The binder covers a mostly helical surface of its target, a ubiquitin-like protease family domain-containing protein from Moniliophthora roreri. Exposed phenylalanines lie there among glutamates and arginines, with loops along the edges.

Target sequence: MSTPLRVPLVVFQHDLKGHTTRTEHWCLVALFSRERATVFELIGNSDTYGYVCSDSNNFHSSYPSLRGGVKVGSVPENRVEWLKKVLGTVGIHKYDVRRFDCQFWVLAALNMLGSTKLRGVKGNEIVLDGLNEAAIRFELFEERERWERGDDTFQEREYSS

The starting design is a helical minibinder of 78 residues: GEISRDEFREIMADQDNLAIIIFLYKEEAGKPLTEKRQELLEELMSKLDPEQQQEIEDAADFFYEEYGNKSNRRFFRQ

Predicted structure:
């Protein structure tokens, strides 16, 4: 059994210019390098919400709306294709009338991934760092402040070259 | 604490409220705010009536318990 390369699992935020209630869109990202990423996210509005996953080779350079991110775990790179499939099972619930949205989807995804039944065998498991919602929101706020000051945000610090 | 997680989330949905909550948390934790942040906090608080100020302070207490108490930070179990 080999020890696969592990990459950070990150919650990134995007500026949502013109939106009324939330100022940021969240996505979950397996970040292989500053530019190479797999992005998992809920897109659409309350009538059209859908799960989308996509691969990017220009993540940092293509998304000028990025406002930083917070590492929430790590994933072996050979588990990313499995992760695409399992994240498609996160419920998009209408009973969550408290405005189930892209941020709530990310939190639900992390809760589902925290299940012991979804982790892996030793050495090939998805690892979550155990940050709660308050911790994620605090760190994302600090990341936006860093962006506003012109300081490096997560992907720039993690992959400085 | 005095508010539910759902109430906390509703309060945090507003960008200005989130900023207030984080700034109040930093003051509670003994972490100095910059002059720019202090001025913003004062401006934002001045727009709130006493009931709104109490709601924000309750939300800041909830935040302090969820973030500042390391035993409460673990939301996602492995």
């Amino acid at each position: 059994m080999s020890t696969p390369l592990r990459v950070p699992l990150v919650v990134f935020q995007h500026d949502l210019k013109g939106h009324t209630t939330r100022t940021e869109h969240w996505c979950l990202v397996a970040l292989f390098s500053r530019e190479r990423a797999t992005v998992f996210e809920l897109i659409g509005n309350s009538d059209t919400y859908g799960y989308v996953c996509s691969d990017s080779n220009n993540f940092h350079s293509s998304y000028p709306s990025l406002r930083g991110g917070v590492k929430v775990g790590s994933v072996p790179e050979n588990r990313v294709e499995w992760l695409k499939k399992v994240l498609g099972t996160v419920g998009i619930h209408k009973y969550d009338v408290r405005r189930f949205d892209c941020q709530f989807w990310v939190l639900a995804a992390l809760n589902m991934l925290g299940s012991t039944k979804l982790r892996g065998v030793k050495g090939n498991e998805i690892v979550l760092d155990g940050l709660n919602e308050a911790a994620i929101r605090f760190e994302l706020f600090e990341e936006r402040e860093r962006w506003e000051r012109g300081d490096d945000t997560f992907q720039e610090r993690e992959y400085s070259s | 604490g005095e508010i539910s997680r759902d109430e906390f989330r509703e309060i945090m949905a507003d960008q200005d409220n989130l900023a207030i909550i984080i700034f109040l948390y930093k003051e509670e934790a003994g972490k100095p705010l910059t002059e720019k942040r202090q001025e913003l906090l004062e401006e934002l608080m001045s727009k709130l009536d006493p009931e709104q100020q109490q709601e924000i302070e309750d939300a800041a207490d909830f935040f302090y318990e969820e973030y500042g108490n390391k035993s409460n930070r673990r939301f996602f179990r492995q």

All structures and effects on binding come from computation rather than measurement, and they may be mistaken. Each candidate makes replacements in the template, the best binder so far. Residues belong to the binder unless marked as the target's.

## Candidate 1: positions 13 and 22

Ala13→Ser with Ile22→Met lowers predicted affinity. In the template, Ala13 on helix 1 grazes target Arg22, while Ile22 on helix 2 rests against target Phe138 and Phe141. The candidate cannot be placed reliably. Flexible methionine may fit those rings less well, but the serine could also be responsible.

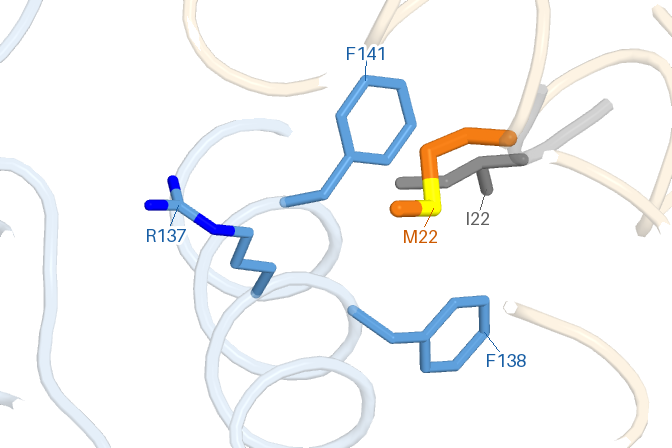
Ile22→Met, with the old side chain in gray, the new one in orange, and target Arg137, Phe138 and Phe141 in blue. Each close-up shows one of several predicted models, with close polar atoms joined by dashes; the text goes by what most predictions agree on, which may be fewer bonds.

## Candidate 2: position 63

Phe63→Met is disfavored by the calculation. Phe63, on helix 4, lies against target Ala134 and Phe138, and with methionine the binding arrangement becomes uncertain. Both side chains are hydrophobic, which suggests that the flat, rigid shape of the ring matters.

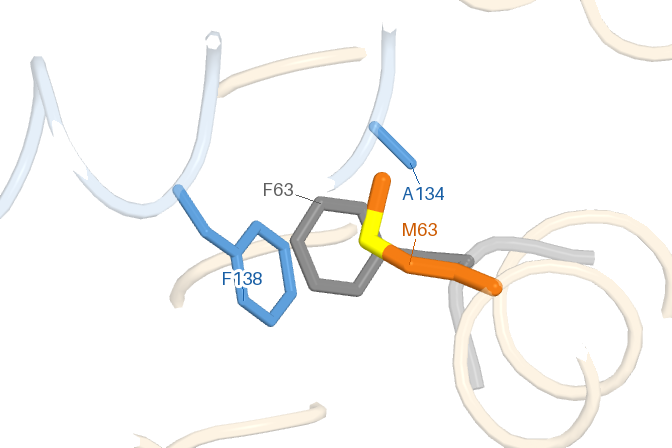
Phe63→Met beside target Ala134 and Phe138.

## Candidate 3: positions 10, 19 and 37

With Glu10→Leu, Ala19→Thr and Arg37→Lys, predicted affinity is higher, and this becomes the template. On helix 1, Leu10 packs against target Arg98, which glutamate only brushed. Thr19 on helix 2 keeps alanine's contact with target Phe141. On helix 3, Lys37 retains the salt bridge to target Glu145, without arginine's packing there or its closeness to target Arg149. Elsewhere, Asn72 loses a backbone hydrogen bond to target Asn132. Added packing and less charge repulsion may explain the gain, though no replacement is tested separately.

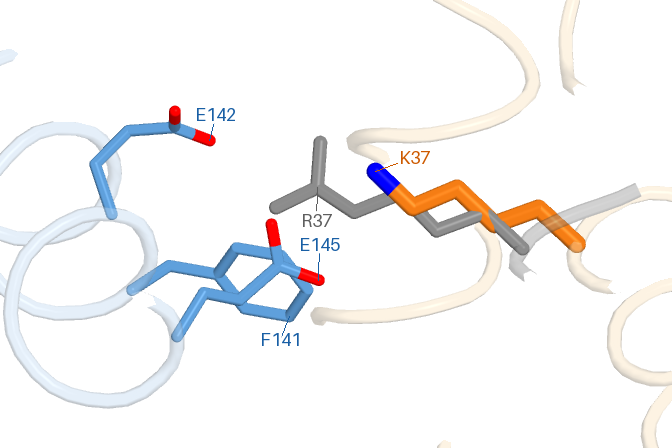
Arg37→Lys with target Phe141, Glu142 and Glu145.

## Candidate 4: positions 26, 63 and 77

Lys26→Leu, Phe63→Trp and Arg77→Lys are expected to give a much weaker binder. Lys26 on helix 2 lies along target Phe138 and pairs with target Glu142, a salt bridge leucine cannot form. Tryptophan may also be too large for the Phe63 site, while loop residue Arg77 has no lasting contact to lose. No dependable model of the complex emerges.

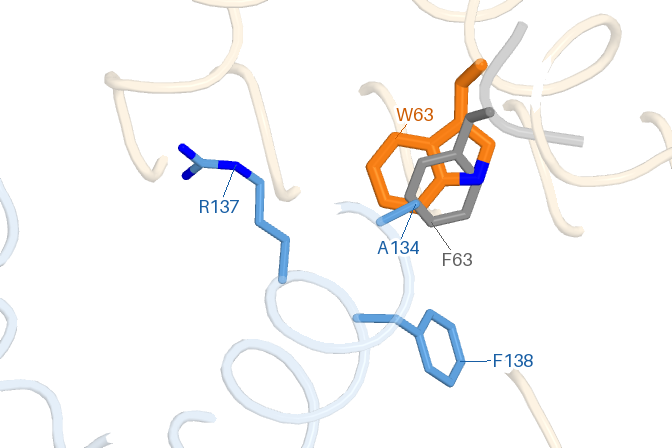
Phe63→Trp with target Ala134, Arg137 and Phe138.

## Candidate 5: positions 6, 63 and 76

Asp6→Ala, Phe63→His and Phe76→Arg are predicted to destabilize the complex greatly. Alanine cannot keep the salt bridge from Asp6 on helix 1 to target Arg99. The other replacements put polar groups where Phe63 meets target Ala134 and Phe138 and where loop residue Phe76 meets target Gly130. The new geometry is unresolved, and any of these could contribute.

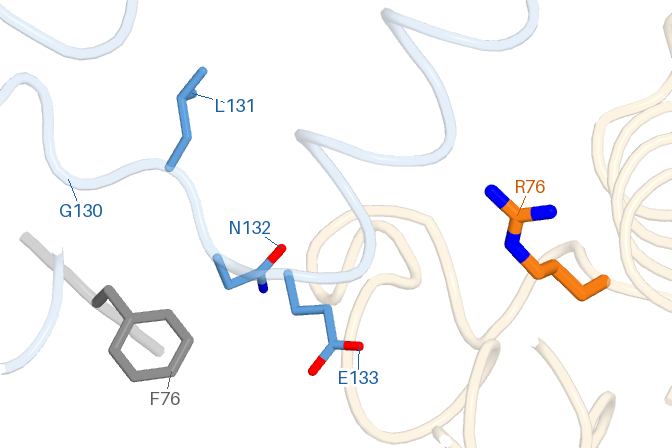
Phe76→Arg laid onto the template's pose, near target Gly130, Leu131, Asn132 and Glu133.

## Candidate 6: position 66

Glu66→Asp is strongly favored by the calculation and is carried forward. On helix 4, both residues make a backbone hydrogen bond with target Asn132, and elsewhere Met12 gains packing against target Ala134. A side chain one carbon shorter, with the same charge, may let the binder settle more snugly, but the contacts do not fully explain so large a gain.

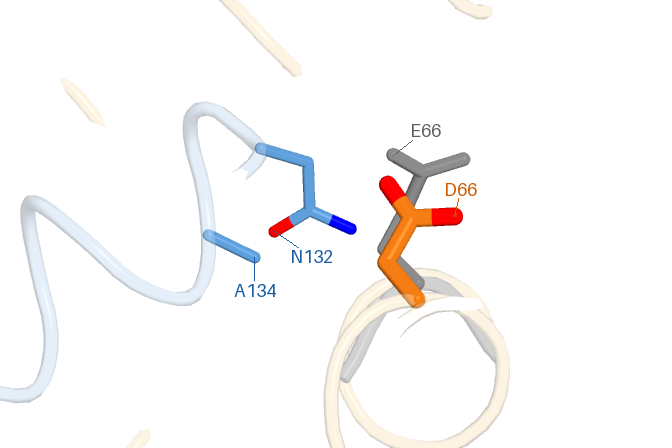
Glu66→Asp beside target Asn132 and Ala134.

## Candidate 7: positions 14, 63 and 76

For Asp14→Asn, Phe63→His and Phe76→Leu, predicted affinity is far lower. Loop residues Asp14 and Phe76 have no consistent target partner in this template, whereas Phe63 covers target Ala134 and Phe138. That makes polar histidine a plausible cause, although it is not isolated and the candidate's placement is uncertain.

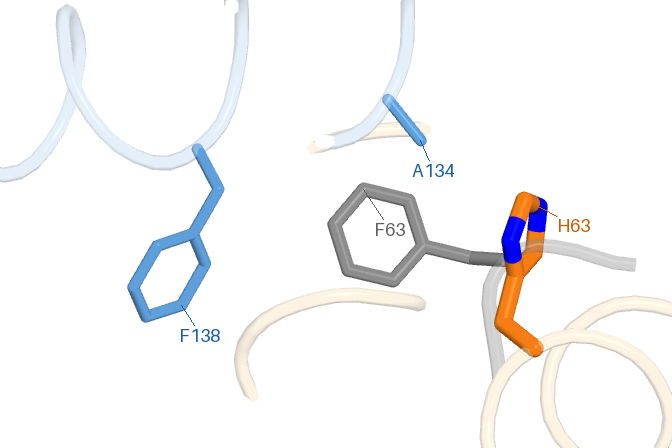
Phe63→His overlaid on the template's pose, with target Ala134 and Phe138.

## Candidate 8: position 13

Ala13→Leu is predicted to be very harmful. Ala13 now sits against target Phe104, and the leucine version finds no convincing bound position. A space suited to a methyl group probably cannot take the larger branched chain.

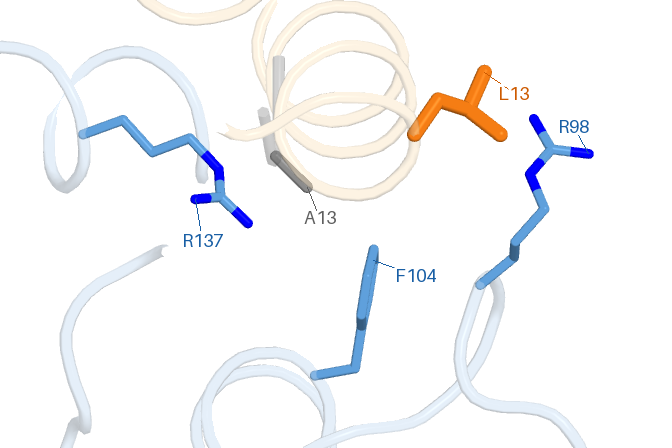
Ala13→Leu laid onto the template's pose, among target Arg98, Phe104 and Arg137.

## Candidate 9: positions 9, 72 and 74

Arg9→Tyr, Asn72→Tyr and Arg74→Phe are heavily disfavored by the calculation. Arg9 on helix 1 packs against target Phe104 and Glu133 and forms a salt bridge with the latter. On helix 5, Asn72 has no persistent contact and Arg74 only skims target Gly130. Losing the Arg9 charge pair is a reasonable explanation, with no trustworthy structure to confirm it.

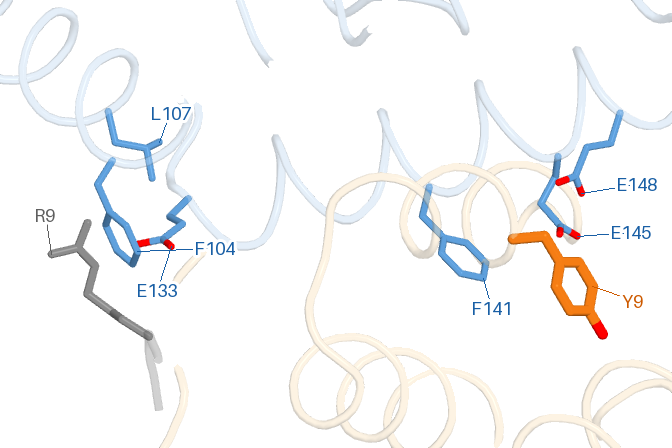
Arg9→Tyr overlaid on the template's pose, with target residues including Phe104, Leu107 and Glu133.

## Candidate 10: positions 18, 63 and 74

Combining Leu18→Ile, Phe63→Asp and Arg74→Gln sharply lowers predicted affinity. Leu18 on helix 2 leans on target Arg137, and Arg74 is peripheral. The binding mode is unclear, but isoleucine's different branching may disturb the fit, and aspartate would bring a charge to the nonpolar patch at target Ala134 and Phe138.

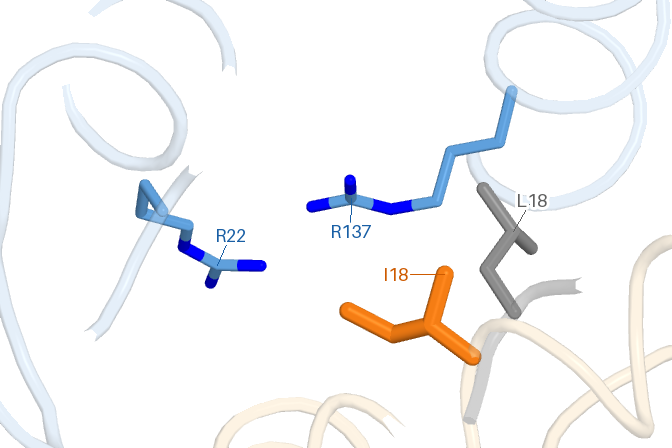
Leu18→Ile with target Arg22 and Arg137.

## Candidate 11: positions 12 and 15

Met12→Phe with Gln15→Glu is expected to bind much more weakly. Met12 on helix 1 nestles against target Glu133, Ala134 and Arg137, while Gln15 on helix 2 lightly contacts target Thr23, Glu24 and Phe141. A rigid ring may not fit where methionine does, and glutamate could repel target Glu24. The modelled complex is too uncertain to distinguish these.

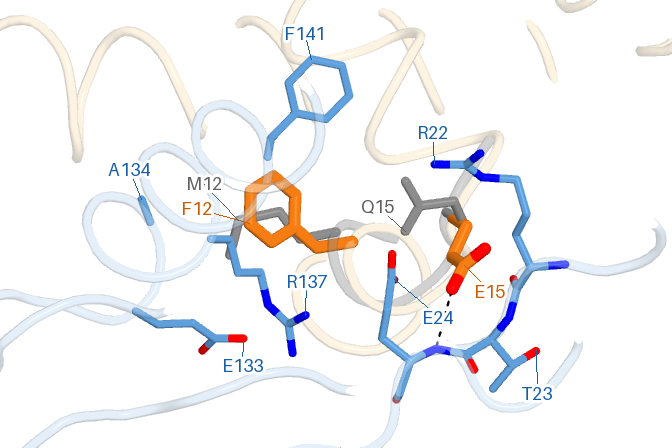
Gln15→Glu and Met12→Phe with target residues including Thr23, Glu24, Glu133, Ala134 and Arg137.

## Candidate 12: positions 63 and 74

Phe63→Ile and Arg74→Leu are predicted to be highly destabilizing. Arg74 offers only a glancing contact with target Gly130, while Phe63 packs against target Ala134 and Phe138. No reliable pose results. As with methionine, an aliphatic chain may be a poor substitute for that ring.

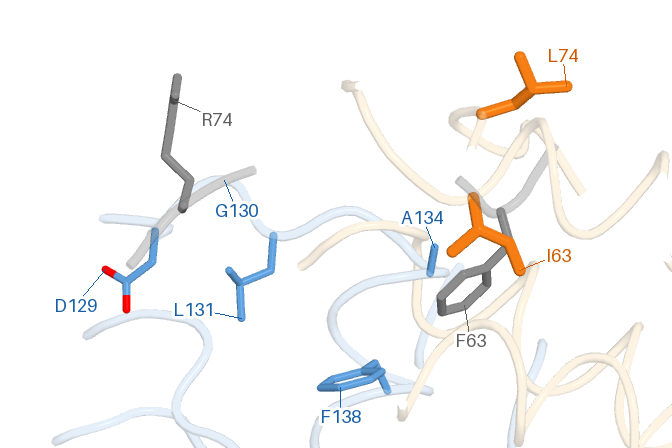
Phe63→Ile and Arg74→Leu laid onto the template's pose, with target residues including Gly130, Ala134 and Phe138.

## Candidate 13: positions 15, 67 and 72

With Gln15→Tyr, Tyr67→Gly and Asn72→Glu, predicted affinity falls steeply. Tyr67 on helix 4 lies against target Ala135 and Phe138, whereas Gln15 makes only light contact and Asn72 none that lasts. Glycine removes the ring and could loosen the helix, a possible reason why the candidate has no well-defined bound position.

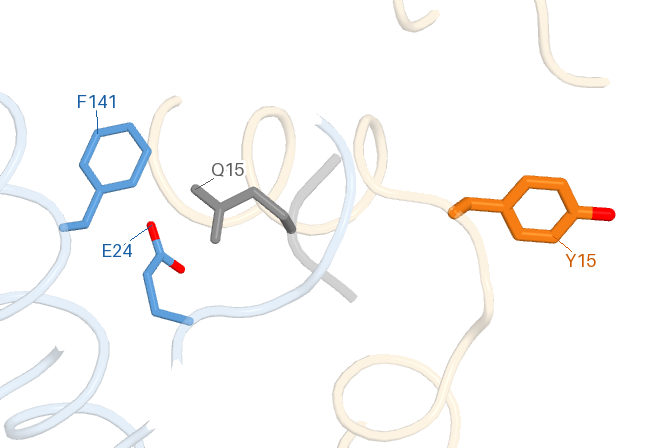
Gln15→Tyr overlaid on the template's pose, near target Glu24 and Phe141.

## Candidate 14: positions 14, 19 and 67

Asp14→Phe, Thr19→Ile and Tyr67→Met are strongly disfavored by the calculation. Asp14 has no regular partner, but Thr19 meets target Phe141 and Tyr67 meets target Ala135 and Phe138. Extra bulk at 19 or the missing ring at 67 could upset the packing, though the new contacts cannot be read with confidence.

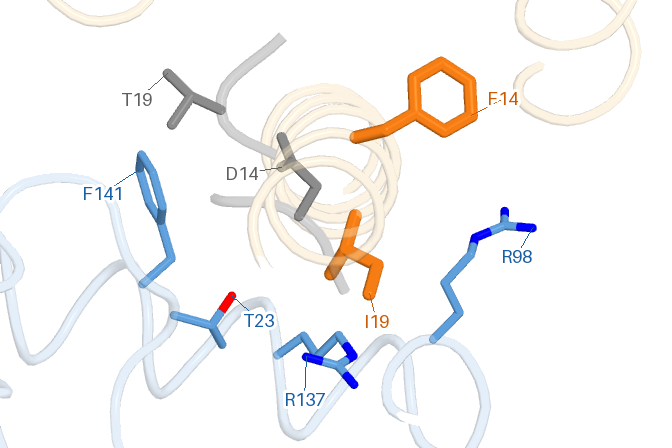
Thr19→Ile and Asp14→Phe laid onto the template's pose, with target Thr23, Arg98, Arg137 and Phe141.

## Candidate 15: position 66

Asp66→Tyr is expected to make a weaker binder. The backbone hydrogen bond with target Asn132 disappears, and tyrosine establishes no stable contact in its place. Since aspartate also outperforms glutamate in the calculation, this site seems to suit a short side chain.

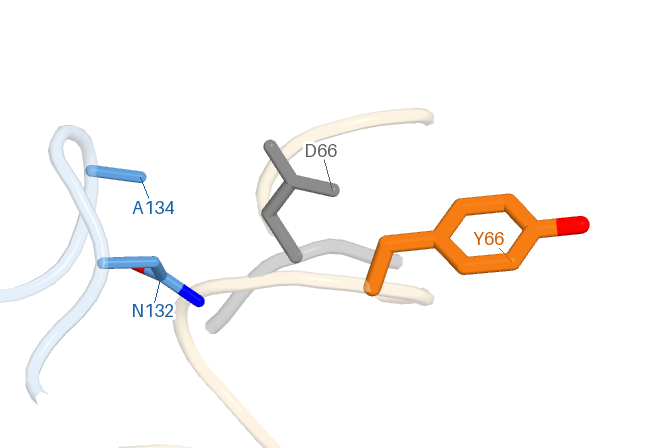
Asp66→Tyr beside target Asn132 and Ala134.

## Candidate 16: positions 13, 15 and 74

Ala13→Leu, Gln15→Ile and Arg74→Lys are predicted to do considerable harm. Gln15 and Arg74 only brush the target, while Ala13 rests on target Phe104. The candidate's placement is doubtful, as with Ala13→Leu alone, so crowding at 13 may be enough to explain the result.

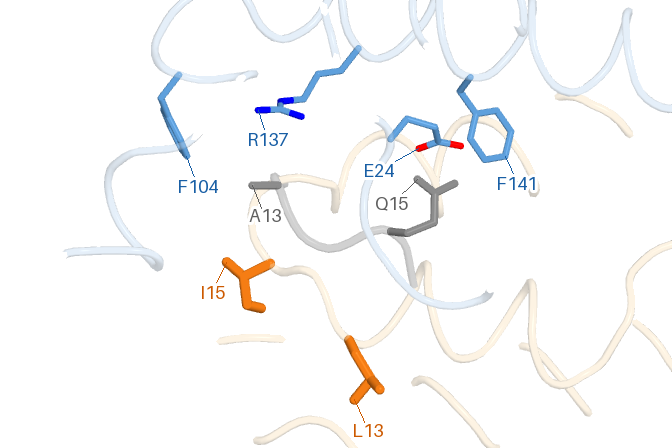
Ala13→Leu and Gln15→Ile overlaid on the template's pose, with target Glu24, Phe104, Arg137 and Phe141.

## Candidate 17: positions 10, 14 and 66

Leu10→Trp, Asp14→His and Asp66→His give much lower predicted affinity. Leu10 lies against target Arg98 and Arg99, Asp66 bonds with target Asn132, and Asp14 has no fixed partner. Larger rings may fit poorly at 10 or 66, but no credible arrangement is available to check this.

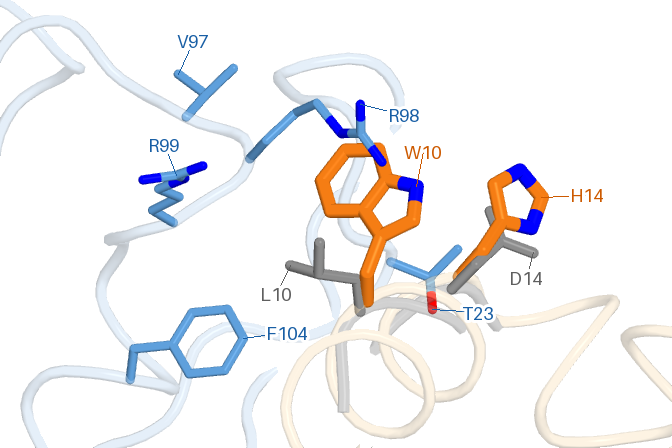
Leu10→Trp and Asp14→His with target Thr23, Val97, Arg98, Arg99 and Phe104.

## Candidate 18: positions 22 and 74

Ile22→Leu with Arg74→Asn is predicted to destabilize the complex severely. Ile22 spans target Phe138 and Phe141, while Arg74 hardly reaches target Gly130. The pose is uncertain, as in the candidate carrying Met22. Isoleucine's particular shape may matter, although neither replacement at 22 is tested alone.

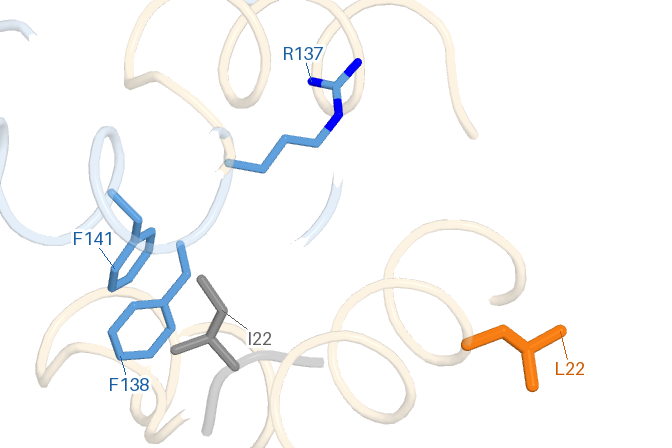
Ile22→Leu laid onto the template's pose, with target Arg137, Phe138 and Phe141.

## Candidate 19: positions 15 and 75

Gln15→Arg and Phe75→Tyr are predicted to be helpful together, and both are kept. Where glutamine made only light contact, Arg15 forms a salt bridge with target Glu24, packs against and hydrogen bonds to target Thr23, and shares a backbone-to-backbone hydrogen bond with target Thr21. Loop position 75 has no sustained contact before or after. The new interactions plausibly outweigh repulsion from nearby target Arg144, though the arginine's effect is not isolated.

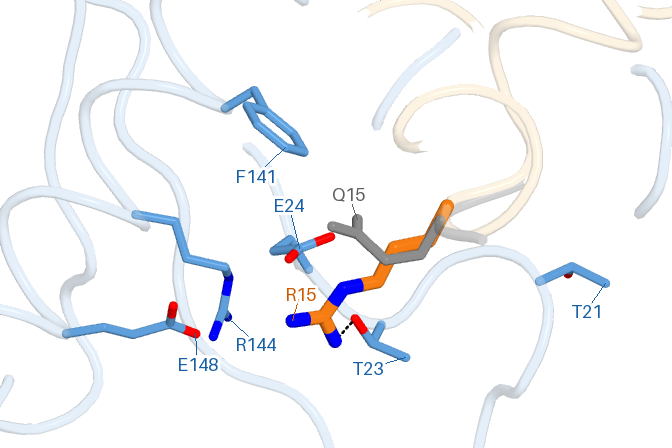
Gln15→Arg with target residues including Thr21, Thr23, Glu24 and Arg144.

## The resulting design

Candidate 19 is the best overall, with far higher predicted affinity than the starting design. It carries Glu10→Leu, Gln15→Arg, Ala19→Thr, Arg37→Lys, Glu66→Asp and Phe75→Tyr.

Final sequence: GEISRDEFRLIMADRDNLTIIIFLYKEEAGKPLTEKKQELLEELMSKLDPEQQQEIEDAADFFYEDYGNKSNRRYFRQ

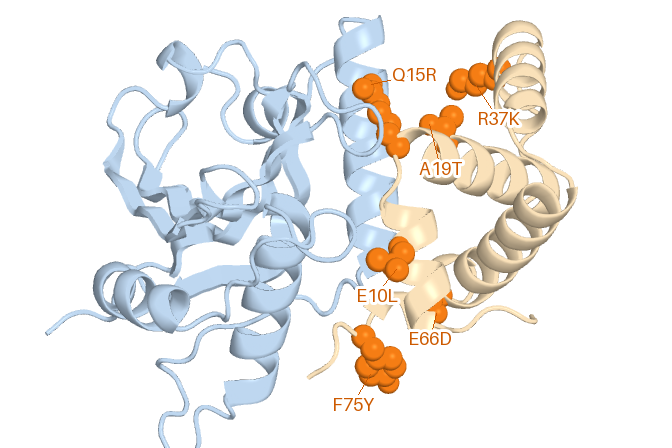
The whole final complex, with the target in pale blue, the binder in pale orange and side chains that differ from the start as orange spheres.

## What this target wants

The predictions favor a closely fitted hydrophobic center over target Ala134, Phe138 and Phe141. Binder Ile22, Phe63 and Tyr67 supply branched and aromatic surfaces there, supported by Thr19, Phe23 and Tyr25. Beside them, Met12 and Leu18 cover target Arg137, Leu10 meets target Arg98 and Arg99, and a small Ala13 fits against target Phe104.

Around this center, the favored design answers the target's glutamates with positive side chains: binder Arg9, Arg15, Lys26 and Lys37 pair with target Glu133, Glu24, Glu142 and Glu145, respectively. A short aspartate at 66, beside target Asn132, gives the clearest predicted gain.

Single replacements argue against bulk at 13, tyrosine at 66 and methionine at 63, and every other candidate that gives up Phe63 is also disfavored. With less certainty, because the replacements come in groups, the predictions also discourage reshaping Met12 or Ile22, removing the Tyr67 ring, and neutralizing Arg9 or Lys26.